# Fitting a nanobody to stage VI sporulation protein F

An arginine stands out on one helix of stage VI sporulation protein F from Negativicoccus succinicivorans, with hydrophobic residues on one side and an aspartate a turn away on the other. It lies in the largely helical site addressed here by a 115-residue nanobody.

Target sequence, possibly a single domain: MEKMEMLRQLTDQIDMEQVQDLYRRFKAGEINQSDYEAKVRSLVETVGAKVTGAPLTEEQTQEMTQMVITSGQQLGATLGNNEILNKLKNTLP

Starting nanobody: QVQLQESGGGLVQAGGSLRLSCAASGSTFSLLYLTWYRQAPGKQREWVATMVLEVLMEYASSVEGRFTLSRDNAKNTVYLQMNSLKPEDTAVYYCNLRVKGVDYWGQGTQVTVSS

A model of the two together, with the target as the first chain:
Amino acid sequence: MEKMEMLRQLTDQIDMEQVQDLYRRFKAGEINQSDYEAKVRSLVETVGAKVTGAPLTEEQTQEMTQMVITSGQQLGATLGNNEILNKLKNTLP
Amino acid sequence: QVQLQESGGGLVQAGGSLRLSCAASGSTFSLLYLTWYRQAPGKQREWVATMVLEVLMEYASSVEGRFTLSRDNAKNTVYLQMNSLKPEDTAVYYCNLRVKGVDYWGQGTQVTVSS
Repeated sequence: MEKMEMLRQLTDQIDMEQVQDLYRRFKAGEINQSDYEAKVRSLVETVGAKVTGAPLTEEQTQEMTQMVITSGQQLGATLGNNEILNKLKNTLP
Repeated sequence: QVQLQESGGGLVQAGGSLRLSCAASGSTFSLLYLTWYRQAPGKQREWVATMVLEVLMEYASSVEGRFTLSRDNAKNTVYLQMNSLKPEDTAVYYCNLRVKGVDYWGQGTQVTVSS
């Protein structure tokens, strides 16, 4: 499977809402960094094996996990307009 | 339902620059796989560039070094910065966004590079 086709299928299947939720829990102190990263890696391993039909190599797993972590943190930083989230949770401060 | 709007096309002299925009509405978390294509008159649609997960940018060899992808997450927009434009870059440029196995297309924006 070509790299770009694998990435296209990975992005079809990866649950970025779950990734963002893990990031929020890490930022809130509910899980530590090691647990956060391990959980994202597990999601990548599961989806990667599904889309390729075989376990990802260690190099593929590390690269894709880092890409997913970076993407989730950047999206979380955009939604890390924590003021906006706090407004929604608390109606108005 | 995702909707895409391209903008930023126009007429430019060779050696000039344009920045194309692809703005998505309906989802801020699904710009995970966005591709630019172009189609010149009488030719098949040609792949130009793809952004994956904001961290991997791949370019066609004909544009590498001249075109650059970037994104603004707050605006849910991906940009294609096109520098050192050549007449052979003349085409209608389309963005495609893939969301959970579904492809969405914009209407396209015309880029014309005069010599």

That arginine is the target's Arg8. Numbering runs sequentially along each chain, without an antibody scheme, and every change is made in the nanobody. All structures and binding outcomes are computer predictions rather than measurements. Each variant is built on, and compared with, the best design so far.

## CDR1 and CDR2 along the helices

The first variant is L56Y, in CDR2, where leucine rests against the target's Met67. It is predicted to bind better and becomes the best design so far. Tyrosine keeps that contact, reaches target Lys3, Met4 and Leu7, and hydrogen-bonds to Lys3. Its longer, polar-tipped side chain probably helps by bridging two stretches of helix.

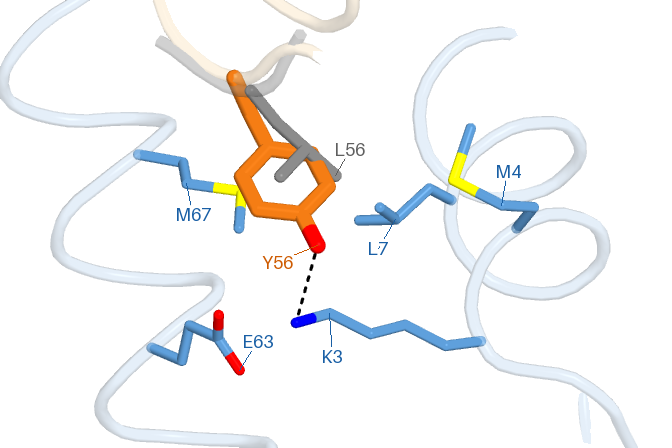
L56Y beside target Lys3, Met4, Leu7 and Met67, with the old side chain gray, the new one orange and target residues blue. Only one of the repeated predictions is pictured each time, with dashes for its possible hydrogen bonds; a bond that most other predictions lack is treated as absent in the text.

L31P + Y33F alters CDR1. Leu31 has no lasting contact, while Tyr33 lies against target Met4, Leu7 and Arg8 and hydrogen-bonds to the Met4 backbone. Predicted affinity is about the same, and neither change is kept. Pro31 also stays clear of the target, and Phe33 preserves the packing, suggesting that the hydroxyl adds little.

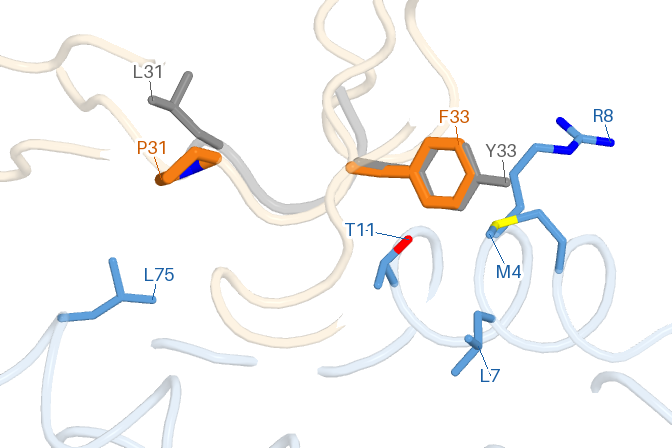
L31P + Y33F with target Met4, Leu7, Arg8, Thr11 and Leu75.

F29S + Y33F pairs the same tyrosine replacement with a change at Phe29, which currently makes no stable contact. The predicted effect is neutral, so the pair is set aside. Ser29 only grazes target Leu75, and Phe33 again covers the tyrosine's patch, so little packing seems to be lost.

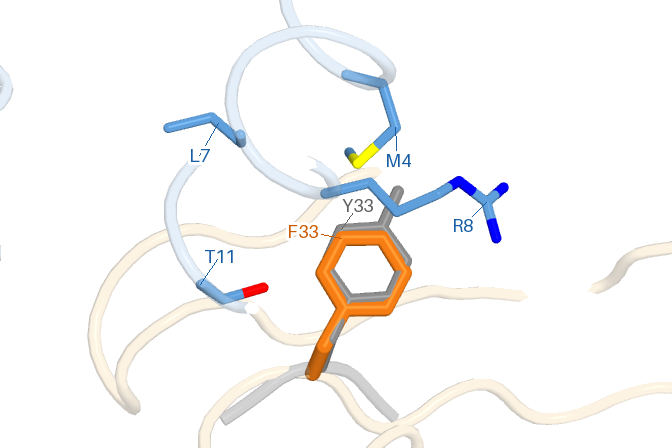
Y33F with target Met4, Leu7, Arg8 and Thr11.

## The Ser71 and Arg8 regions of the target

In E54P + R98Q, CDR2's Glu54 starts against target Leu75. CDR3's Arg98 forms a salt bridge with target Asp12 and lies against Arg8 despite their like charges. This variant is predicted to bind far more weakly. Pro54 touches target Ser71 and Leu75, and Gln98 hydrogen-bonds to Arg8, but the salt bridge goes, as does Tyr33's packing on Met4 and Leu7. Proline may distort the loop, though the two changes cannot be separated.

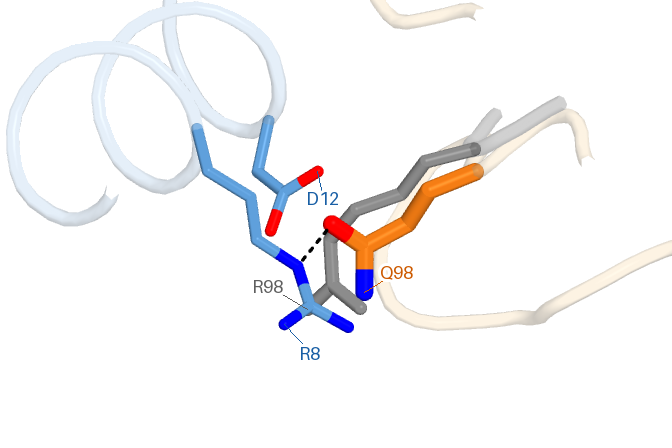
R98Q with target Arg8 and Asp12.

L53Y replaces a CDR2 leucine nestled among target Thr11, Met67 and Ser71. Predicted affinity falls sharply. Tyrosine retains those neighbors and adds target Val68 and a backbone hydrogen bond to Ser71, so the contacts do not explain the loss. The ring may be too bulky for this space.

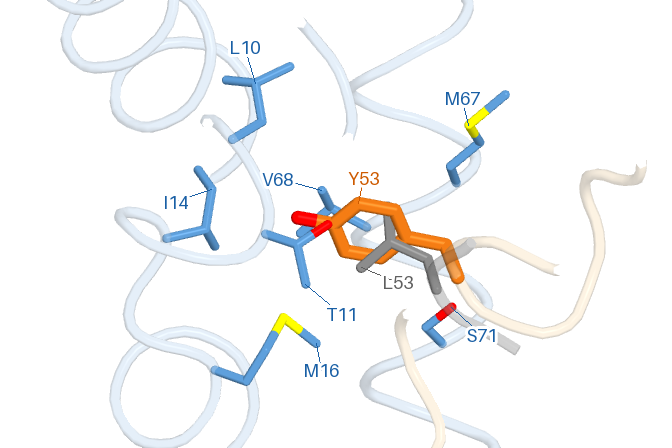
L53Y among target Thr11, Ile14, Met16, Met67, Val68 and Ser71.

E54H + R98S again replaces the glutamate on target Leu75 and the arginine bridging to Asp12. The predicted effect is positive, and both changes carry forward. His54 keeps Leu75 and hydrogen-bonds to target Ser71, Ser98 touches Arg8, and the nanobody's Lys100 gains a backbone hydrogen bond to Asp12. Either change could be responsible, but losing the salt bridge can evidently be tolerated or offset.

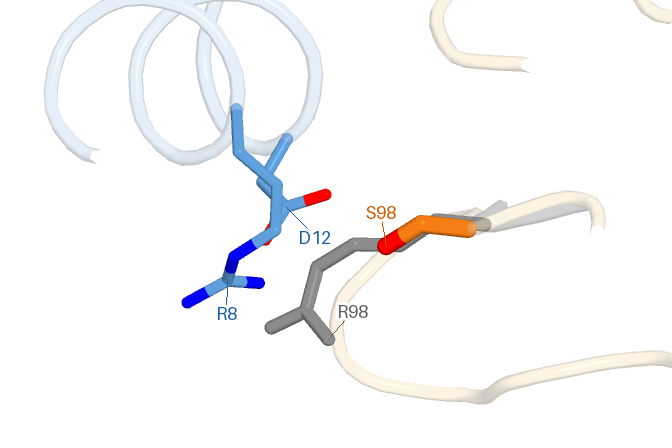
R98S with target Arg8 and Asp12.

Y33L removes the ring lying across target Met4, Leu7 and Arg8. The variant is predicted to bind much worse. Leucine reaches only Arg8, and the hydrogen bonds from Tyr56 to target Lys3 and Lys100 to Asp12 disappear. Hydrophobicity alone seems insufficient without the ring's reach and flat face.

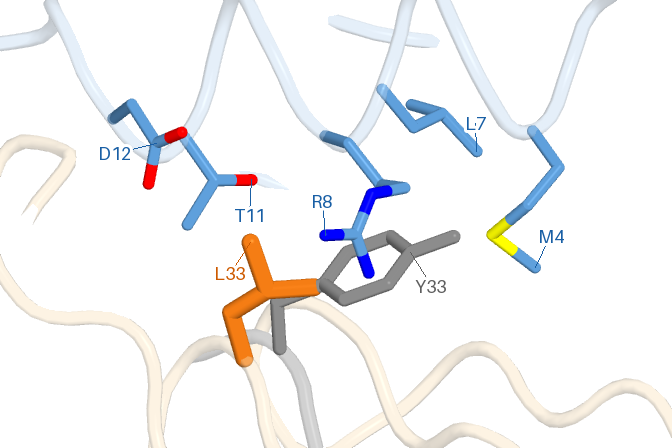
Y33L with target Met4, Leu7, Arg8, Thr11 and Asp12.

G101Y adds a large side chain in CDR3, where glycine only brushes target Asp12. It is predicted to weaken binding. Tyrosine makes just glancing contact with Asp12 and Gln13, while Phe29 gains target Glu17 and Gln20. These contacts offer no clear cause, although the loop may need glycine's flexibility.

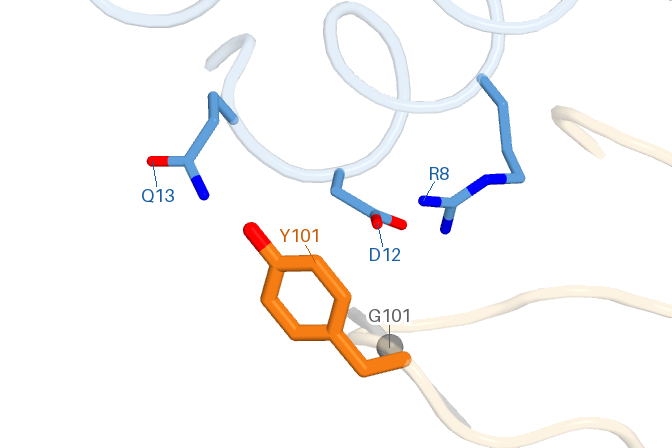
G101Y with target Arg8, Asp12 and Gln13.

## CDR1 and CDR3 across the site

T28I + S98R changes a CDR1 threonine with no consistent contact and the serine touching target Arg8. Predicted affinity rises, making this the best design so far. Ile28 settles on target Leu75, Arg98 restores the Asp12 salt bridge, and Phe29 now packs on Met16, Glu17 and Gln20. Both better CDR1 packing and the charge pair may contribute.

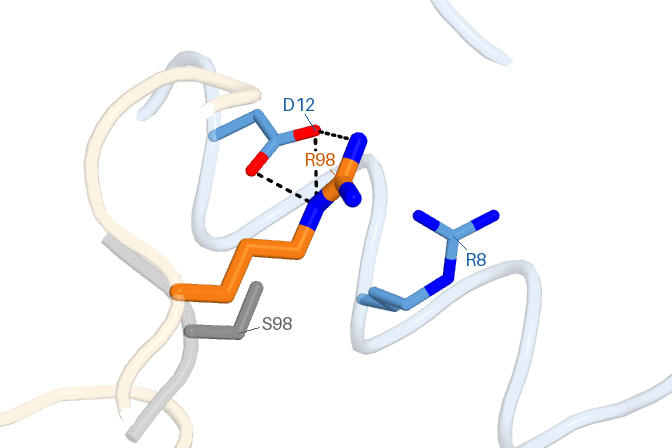
S98R with target Arg8 and Asp12.

F29W + R98K replaces the salt-bridging arginine and the phenylalanine that now spans target Met16, Glu17, Gln20, Leu75 and Leu79. The predicted effect is negative. Tryptophan keeps these neighbors and hydrogen-bonds to Glu17, but lysine touches only Arg8, and Gly101 loses its backbone hydrogen bond to Asp12. Keeping the charge does not preserve the bridge here, though tryptophan's bulk may also carry a cost.

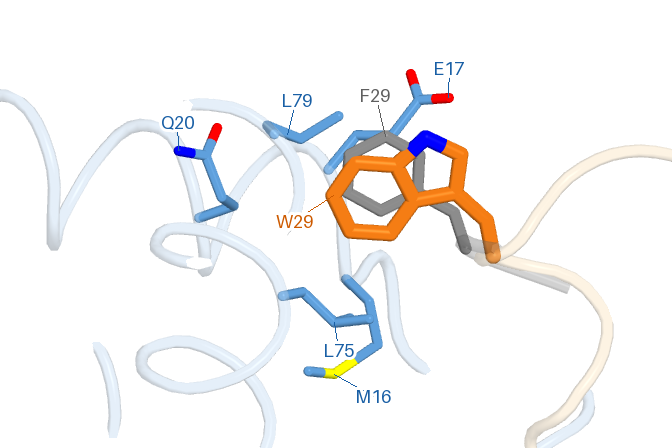
F29W with target Met16, Glu17, Gln20, Leu75 and Leu79.

Y33F now comes alone, at the tyrosine covering target Met4, Leu7 and Arg8. Predicted binding is essentially unchanged, and tyrosine stays. Phenylalanine covers the same residues, which points to the ring as the useful part.

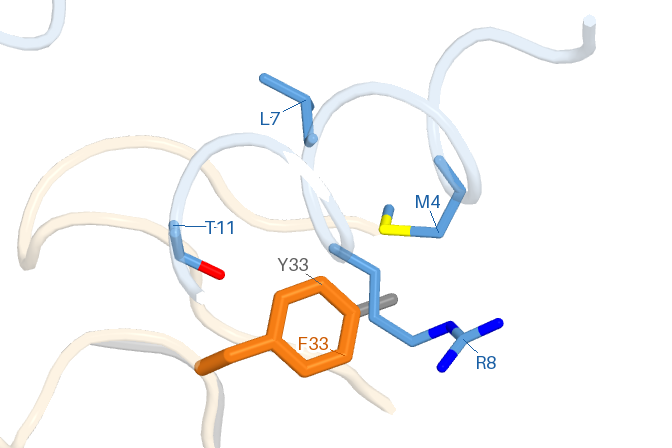
Y33F on its own, with target Met4, Leu7, Arg8 and Thr11.

R98L is a single change at the arginine contacting target Arg8 and Asp12. It is predicted to bind more weakly. Leucine still touches Arg8 but cannot pair with Asp12. In this design, the salt bridge appears to be worth the nearby repulsion.

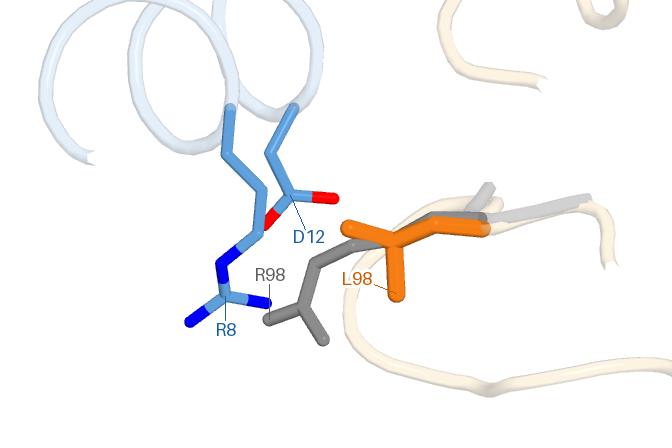
R98L with target Arg8 and Asp12.

F29M + E58L alters the ring between target Met16 and Leu79 and a CDR2 glutamate against target Met4. Predicted affinity drops. Met29 keeps most of the ring's neighbors but misses Leu79. Leu58 still touches Met4 and Trp47 joins it, while Tyr33 and Tyr56 lose that contact. Disturbed packing at either place could be the cause.

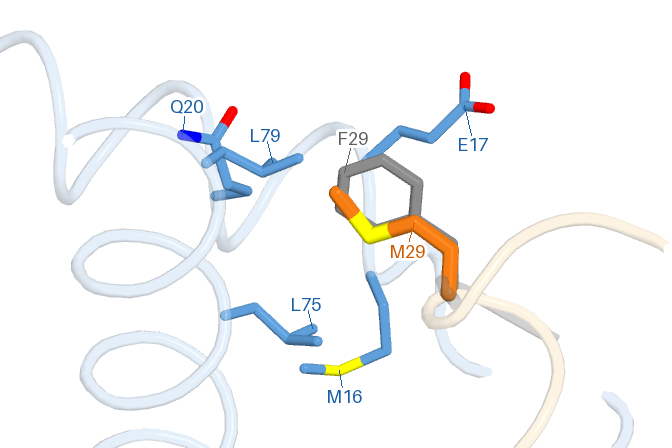
F29M with target Met16, Glu17, Gln20, Leu75 and Leu79.

## The CDR2 turn and the neighboring CDR1

H54G removes a side chain that hydrogen-bonds to target Ser71 and leans on Leu75. The variant is predicted to bind more tightly and becomes the best design so far. Glycine scarcely meets target Gln74, but the nanobody's framework Arg71 now hydrogen-bonds to target Ser71, and framework Asn73 packs on Leu75. Glycine probably eases the turn or makes room for the framework.

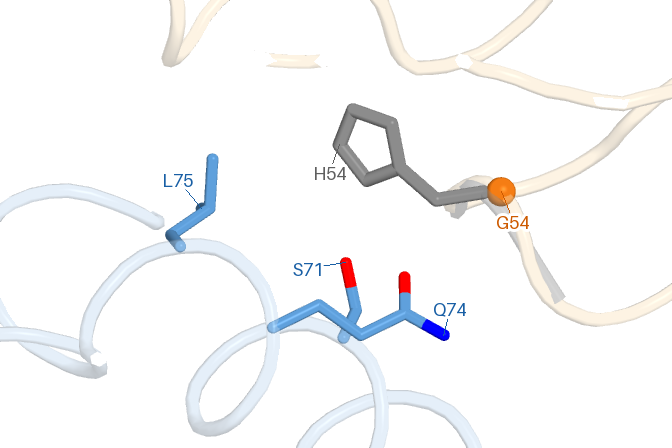
H54G with target Ser71, Gln74 and Leu75.

Y33D puts an acid in place of the ring on target Met4, Leu7 and Arg8. It is predicted to bind worse. Aspartate forms a salt bridge with Arg8 but leaves Met4 and Leu7, and the Tyr56 hydrogen bond to target Lys3 is lost. The charge pair apparently cannot repay the missing packing.

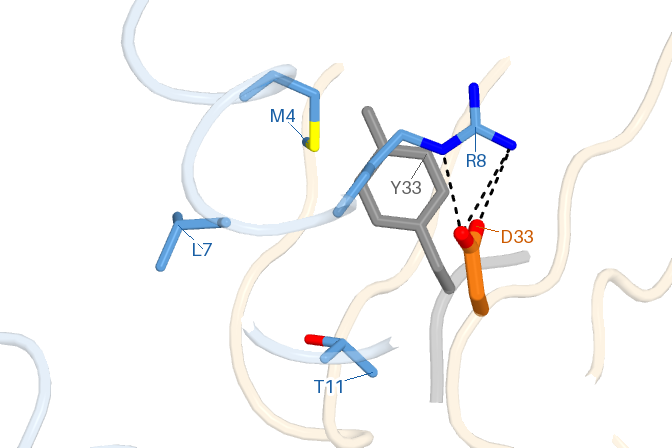
Y33D with target Met4, Leu7, Arg8 and Thr11.

L32W + G101S changes a CDR1 leucine against target Thr11 and Met16, and the glycine whose backbone now hydrogen-bonds to Asp12. The pair is predicted to weaken binding. Serine keeps that bond and adds its own, while tryptophan trades Thr11 for target Leu88, and Phe29 loses Glu17 and Leu79. Crowding in CDR1 is plausible, but serine may share the blame.

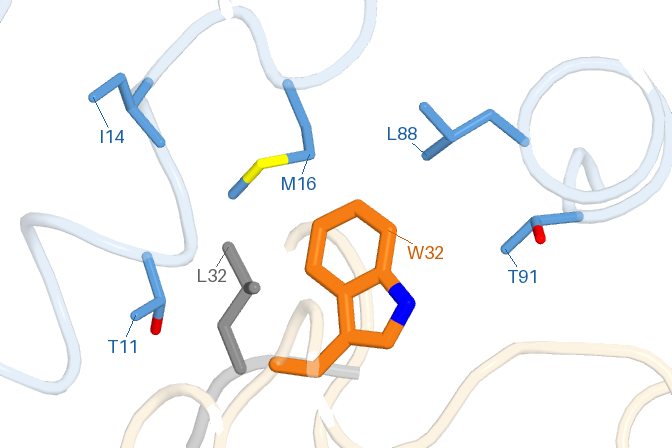
L32W with target Thr11, Ile14, Met16, Leu88 and Thr91.

V55K replaces a CDR2 valine seated on target Met67, Thr70 and Ser71. The predicted effect is strongly negative. Lysine keeps Thr70 and hydrogen-bonds to target Gln74, but leaves Met67 and Ser71, while Tyr33 slips off Met4 and Leu7. A long, charged side chain here seems to shift the whole nanobody.

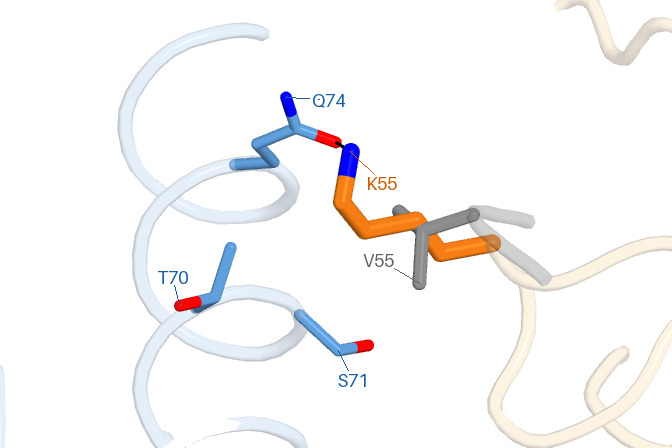
V55K with target Thr70, Ser71 and Gln74, the old binder superimposed on the new pose.

F29V + Y33E removes both CDR1 rings, from the target's Met16–Leu79 patch and from Met4, Leu7 and Arg8. Predicted affinity falls steeply. Val29 has no lasting contact, and Ile28 loses target Leu75. Glu33 pairs with Arg8 but abandons Met4 and Leu7 and sits near the like-charged Asp12. Lost packing and repulsion probably both contribute.

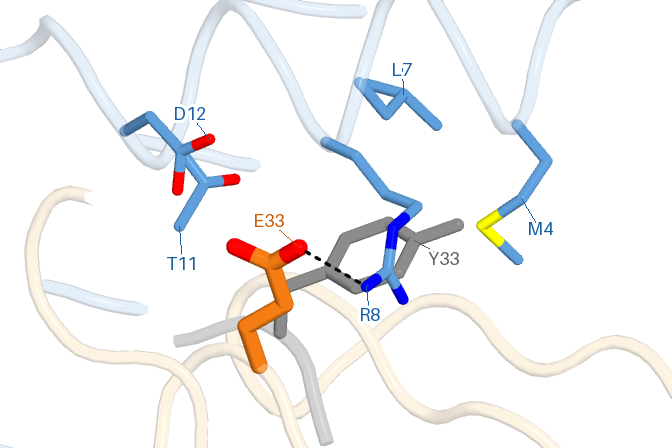
Y33E with target Met4, Leu7, Arg8, Thr11 and Asp12.

## The interface as a whole

The best design overall is the H54G variant, which differs from the start by T28I + E54G + L56Y. It is predicted to bind far better than the starting nanobody, with a confidently modelled interface.

Final nanobody: QVQLQESGGGLVQAGGSLRLSCAASGSIFSLLYLTWYRQAPGKQREWVATMVLGVYMEYASSVEGRFTLSRDNAKNTVYLQMNSLKPEDTAVYYCNLRVKGVDYWGQGTQVTVSS

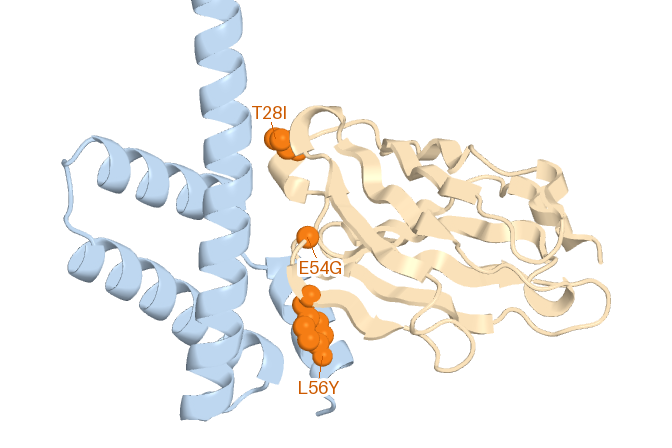
The final complex, with the target pale blue, the nanobody pale orange and side chains that differ from the start as orange spheres.

The predictions favor aromatic cover for the target's Met4 and Leu7: tyrosine or phenylalanine at nanobody position 33, and tyrosine at 56, reaching from Lys3 to Met67. Around target Met67 and Ser71, they favor the compact hydrophobic Leu53 and Val55, with Gly54 between them letting the framework approach. Arg98 suits target Asp12, with Gly101 alongside. Ile28, Phe29 and Leu32 together cover target Thr11, Met16, Leu75 and Leu79, although their individual contributions are not isolated.

The predictions argue against tyrosine at 53 or 101, lysine at 55, and leucine or an acid at 33. Target Arg8 invites a salt bridge, but modelled binding is better when a ring lies against it and also covers the hydrophobic surface next door.